# Editing a minibinder against a YtkA-like domain

The target is a YtkA-like domain-containing protein from Geomicrobium. The binding site spans several strands and their neighbouring loops, mixing exposed leucine, methionine and histidine side chains with acidic residues and accessible backbone.

Target sequence: MKRRMLIFVGASFLLSACNSNQEEQELTLSTEPINVEVLNDTTATLDEEWTLQVEVTQEDEPVEDANEVIIEVWTEGNKENSAMIPAEHSADGIYEAELAFQEKDTTYSIQPHVTARGMHSMPVHEVEVTDE

The starting design is a helical minibinder of 84 residues: MTLEEILRRMAEIAKDSPRGRLAFRWFAEPARYIFRAPPNASAETKAEVLRLQFDKFLEYADPDPEKAAEFSRYFERLIELLRQ

The predicted pose of the binder on its target:
Amino acid sequence: MKRRMLIFVGASFLLSACNSNQEEQELTLSTEPINVEVLNDTTATLDEEWTLQVEVTQEDEPVEDANEVIIEVWTEGNKENSAMIPAEHSADGIYEAELAFQEKDTTYSIQPHVTARGMHSMPVHEVEVTDE
Amino acid sequence: MTLEEILRRMAEIAKDSPRGRLAFRWFAEPARYIFRAPPNASAETKAEVLRLQFDKFLEYADPDPEKAAEFSRYFERLIELLRQ
């Protein structure tokens, strides 16, 4: 109900509607590796659904402009039949995709393939799926 | 030889396997980025980053030794091109 304070549009709307989130098309090159980390747990239950969250940073700063983030997912022994699922940037260098764990008694491997800043990084995150 | 000509020849080698074809895309895009250069990047810096990407490409593609040697010869041409 405090919408009246939010209606003011303009540079001083709301304290700050400082939208300094401009994405500029800027090329940078550093020798520091990009860092890619899956934030989700290493266990899941059968039929659980995840919003997979992959954090991409370089020199401890978020990388919000990855050229591509593709999630490779397979079950143990089946990498040749992996699924490839695109992920989209959400905020603060976190890229998201939806997953579901529909096989039990196996380990899922989740490998984000991140292309950014002239680099490719692809760490593997393992998830053990258990019954309820 | 231009960057794109070298990349095309490497792509022809890589397409013989699904892993190679996919991994090459993950190398080629970084290579193009590196060649377009941020303003302050030296040829030495570009070469260092490019080699890291090439090593990752070989690791994922896991080509047989003959193909690995062929890729490496083209990679050396990329390095020579960077240093012109």

Binder helices 2 and 3, with the loop between them, form the interface. Each mutant is compared with the parent sequence, meaning the best design up to that point. All structures and effects described here come from computational predictions assessed at the interface, with nothing measured in the lab.

## K56Q

The predicted effect of K56Q is negative. The binder's K56, in helix 3, rests against the target's H120. Glutamine keeps that contact and adds a hydrogen bond to the H120 backbone, so the contacts alone do not explain the setback.

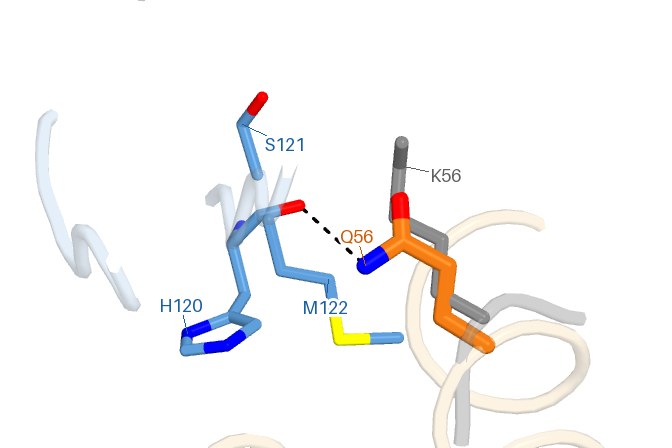
K56Q beside the target's H120, S121 and M122, with the old side chain in gray, the new one in orange and target residues in blue. Each close-up shows one of several predicted models, with close polar atoms joined by dashes; the text goes by what most predictions agree on, which may be fewer bonds.

## K56N

With K56N, the modelled interface is essentially unchanged. The shorter asparagine also bonds to the target's H120 backbone, but gives up the packing. Both amides remove the positive charge, so charge alone cannot account for glutamine's result, and the new bond brings neither a net gain.

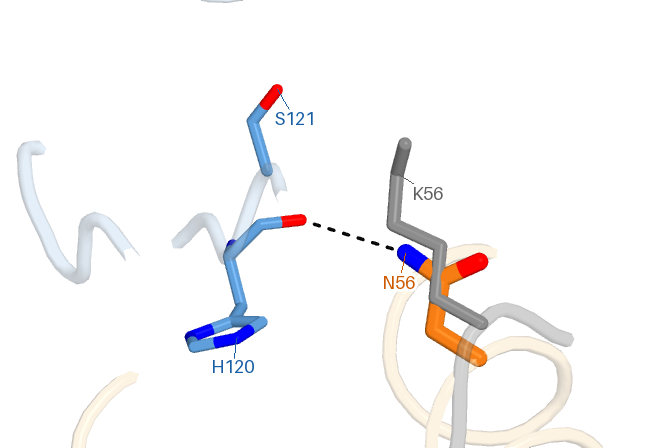
K56N with the target's H120 and S121.

## R19K

R19K is expected to hurt. In binder helix 2, R19 sits close to the target's K79, a pairing of like charges. Lysine is still positive and makes no lasting contact with the target. Why it fares worse is unclear.

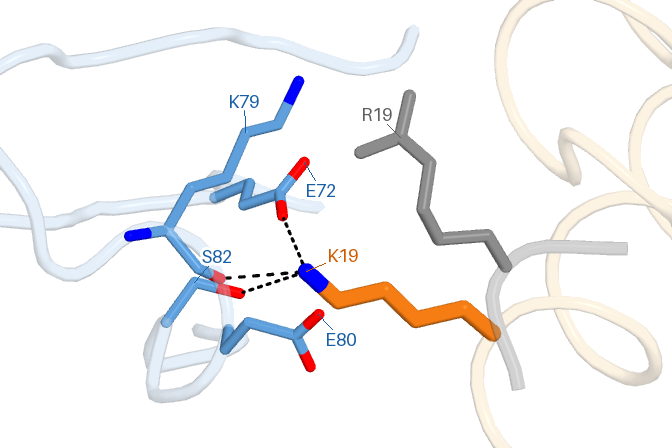
R19K near the target's E72, K79, E80 and S82.

## R36E

The modelled interface deteriorates with R36E. This position near the end of binder helix 2 only grazes the target's L27, before and after the edit. The charge reversal might matter, but no change in contacts accounts for the result.

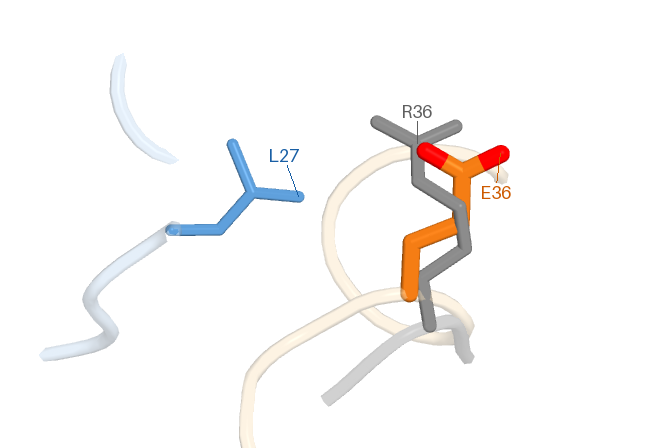
R36E and the target's L27.

## R25M

For R25M, the predicted effect is negative. R25, in binder helix 2, forms a salt bridge with the target's E68. Neutral methionine cannot replace that pairing and finds no regular partner, while the binder's A41 also loses touch with target L29. The missing salt bridge is the likeliest cause.

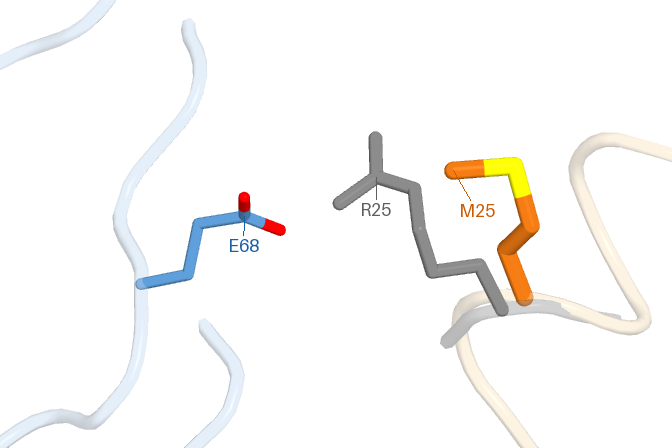
R25M opposite the target's E68.

## S72R

S72R is expected to make little difference. The position lies in binder helix 4, where neither serine nor arginine engages the target. A new charge this far from the site apparently has nothing to act on.

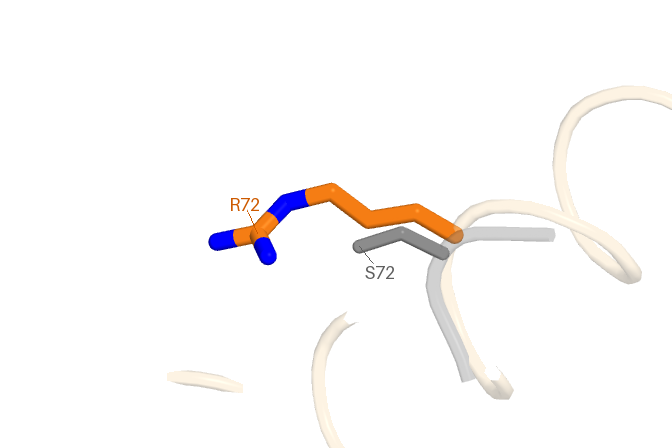
S72R, with no target residue close enough to be drawn.

## Q53N

The predicted effect of Q53N is neutral. Q53, in binder helix 3, lies against the target's G118 and M119 and hydrogen bonds to the H120 backbone. Asparagine drops those contacts and bonds to the G118 backbone instead, while binder Y60 gains packing against target E72. The changes seem to balance.

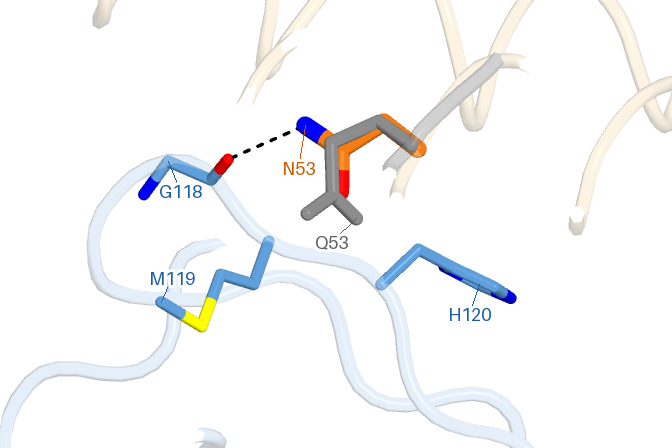
Q53N beside the target's G118, M119 and H120.

## A41I

A41I makes the modelled interface deteriorate. A41 sits in the binder loop between helices 2 and 3, touching the target's L29, and isoleucine touches the same residue. The larger, branched side chain gains no new partner and may simply be awkward to fit.

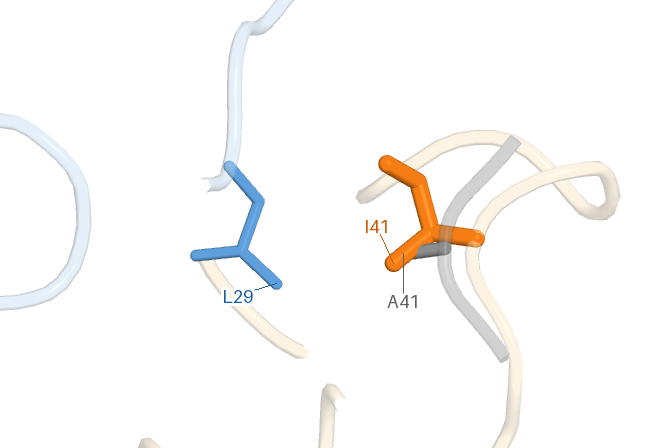
A41I next to the target's L29.

## P30A

P30A is expected to hurt badly. The ring of P30, in binder helix 2, nestles against the target's T115, G118 and M119. Alanine reaches only G118, and a new contact between binder I34 and that glycine does not compensate. Proline probably supplies a close fit here, and its constraint on the backbone may also shape the helix.

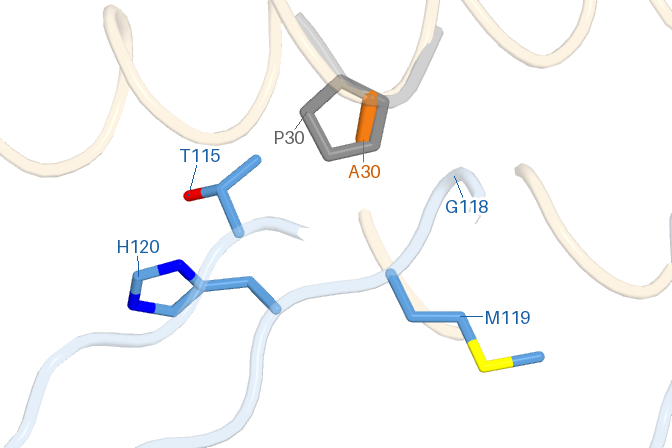
P30A with the target's T115, G118, M119 and H120.

## Q53T

With Q53T, the modelled interface improves. Like asparagine, threonine trades glutamine's contacts for a hydrogen bond to the target's G118 backbone, so that bond alone cannot explain the gain. This time the binder's I34 also settles against G118. Threonine's compact, branched shape may let the helices sit more snugly around the glycine.

Q53T is carried forward into the parent sequence.

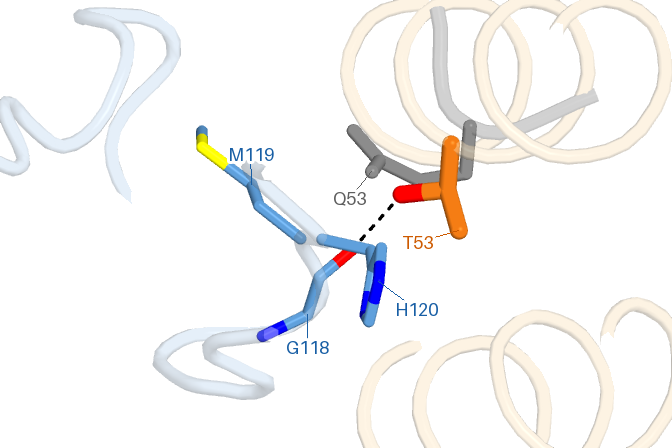
Q53T beside the target's G118, M119 and H120.

## R19Y

R19Y leaves the modelled interface about where it was. Tyrosine removes the like-charge pairing with the target's K79 and lies against that lysine instead. This sounds favorable, but taken together with R19K it suggests that the apparent repulsion is not holding the design back.

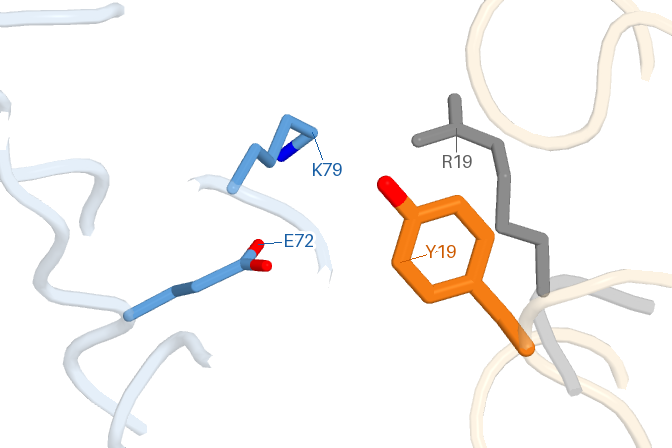
R19Y near the target's E72 and K79.

## W26T

The predicted effect of W26T is strongly negative. W26, in binder helix 2, hydrogen bonds to the target's E68 and spreads its ring across H113 and H120. Threonine keeps only the H120 contact. Elsewhere, binder Y60 comes away from target H113, and binder R36 from target L27. A small side chain evidently cannot match tryptophan's combination of a broad surface and a well-placed hydrogen bond donor.

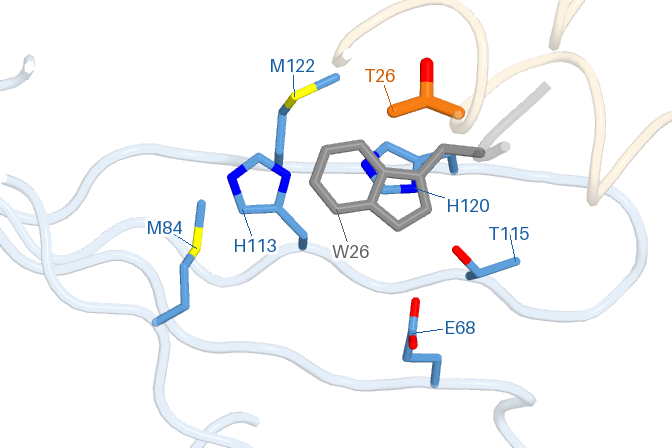
W26T among the target's E68, M84, H113, T115, H120 and M122.

## Y33F

Y33F is expected to hurt. Y33, in binder helix 2, lies against the target's L27, L29, R117 and G118, and hydrogen bonds to the T28 backbone. Without the hydroxyl, phenylalanine loses that bond and the L27 contact, and binder R36 also leaves L27. The hydroxyl probably helps hold this target loop against the binder.

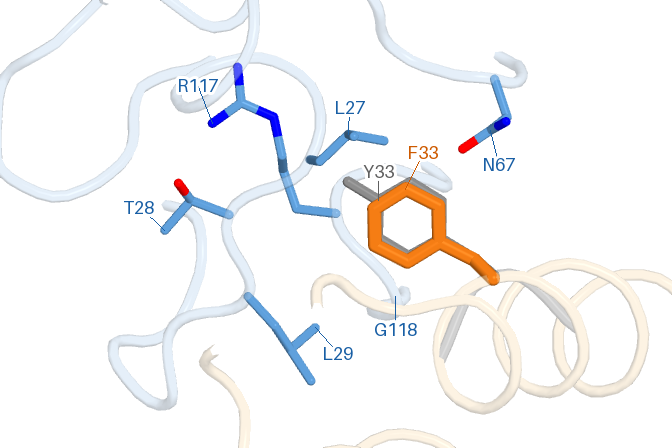
Y33F with the target's L27, T28, L29, N67, R117 and G118.

## R36N

For R36N, the predicted effect is negligible. In the current parent sequence, R36 rests on the target's L27, a contact that asparagine does not maintain. Binder Y33 also loses L27 and its bond to the T28 backbone. These losses carry no clear cost, which cautions against blaming the Y33F result on that bond alone.

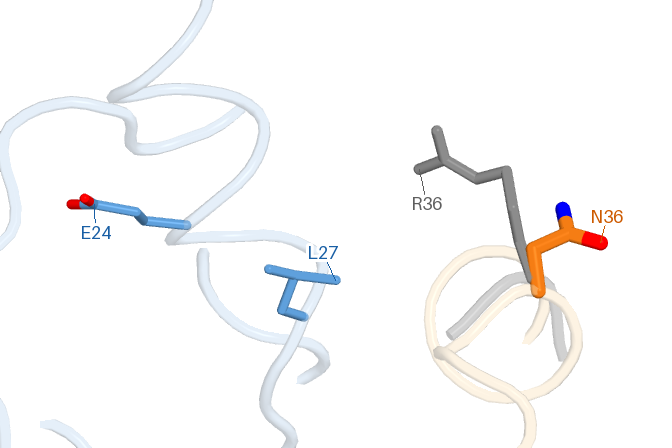
R36N near the target's E24 and L27.

## R36Y

The modelled interface deteriorates with R36Y. Tyrosine also fails to hold the target's L27, and binder Y33 again loses its bond to T28. Unlike with asparagine, binder A37 slips off target L29 as well. That extra loss may explain the difference, though R36E was unfavorable without it.

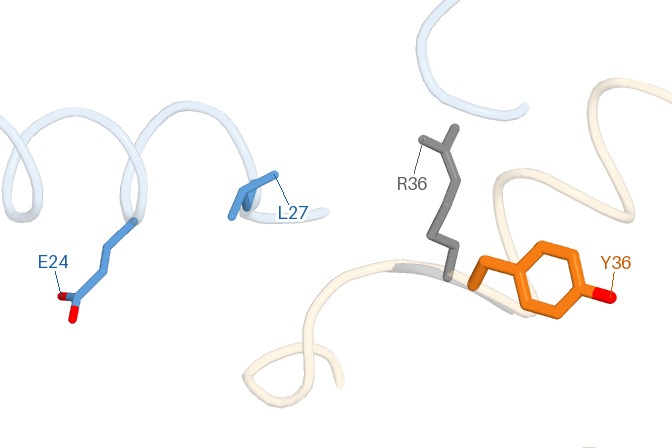
R36Y near the target's E24 and L27.

## P18R

The predicted effect of P18R is positive. P18, near the start of binder helix 2, makes no consistent contact with the target. Arginine reaches a target loop, hydrogen bonding to the backbones of E80 and S82 and to the S82 side chain. Binder L22 also regains a contact with target M84 seen in the starting design. Arginine's length and multiple donors suit exposed oxygen atoms, and probably secure this end of the helix.

P18R joins Q53T in the parent sequence.

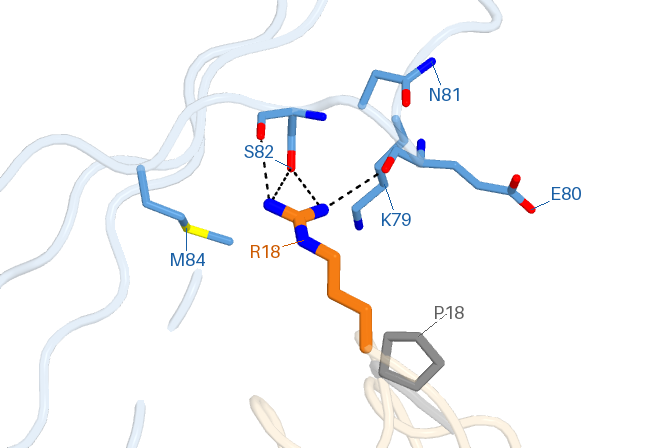
P18R with the target's K79, E80, N81, S82 and M84.

## The resulting design

The best design overall is P18R+Q53T: MTLEEILRRMAEIAKDSRRGRLAFRWFAEPARYIFRAPPNASAETKAEVLRLTFDKFLEYADPDPEKAAEFSRYFERLIELLRQ

Its modelled interface improves greatly on that of the starting design, and the prediction is a confident one.

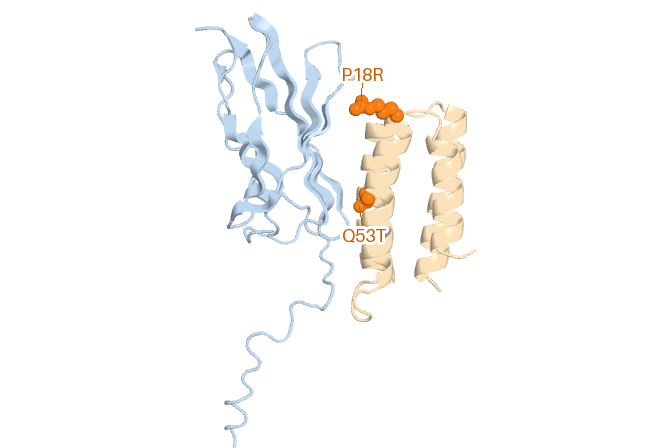
The whole final complex, with the target in pale blue, the binder in pale orange and the side chains changed by P18R+Q53T as orange spheres.

## What this target wants from a binder

The predictions favor keeping the core of binder helix 2. W26 provides a large aromatic ring over the target's H113 and H120, with a hydrogen bond to E68, while P30 fits against T115, G118 and M119. Shrinking either carries the heaviest predicted cost. Beside them, position 25 favors a positive partner for target E68, and position 33 prefers tyrosine to phenylalanine at the L27 to L29 loop.

Around that core, the modelled gains come from side chains that bond to exposed target backbone: a long arginine at binder position 18 for E80 and S82, and a compact threonine at 53 for G118. Fit seems to matter as much as the bond, since asparagine at 53 and either amide at 56 bring no benefit.

The predictions argue against isoleucine in place of the binder's small A41, and against lysine at 19, glutamine at 56, or glutamate or tyrosine at 36. Removing the like charge near the target's K79, or adding a charge on distant binder helix 4, is expected to achieve little.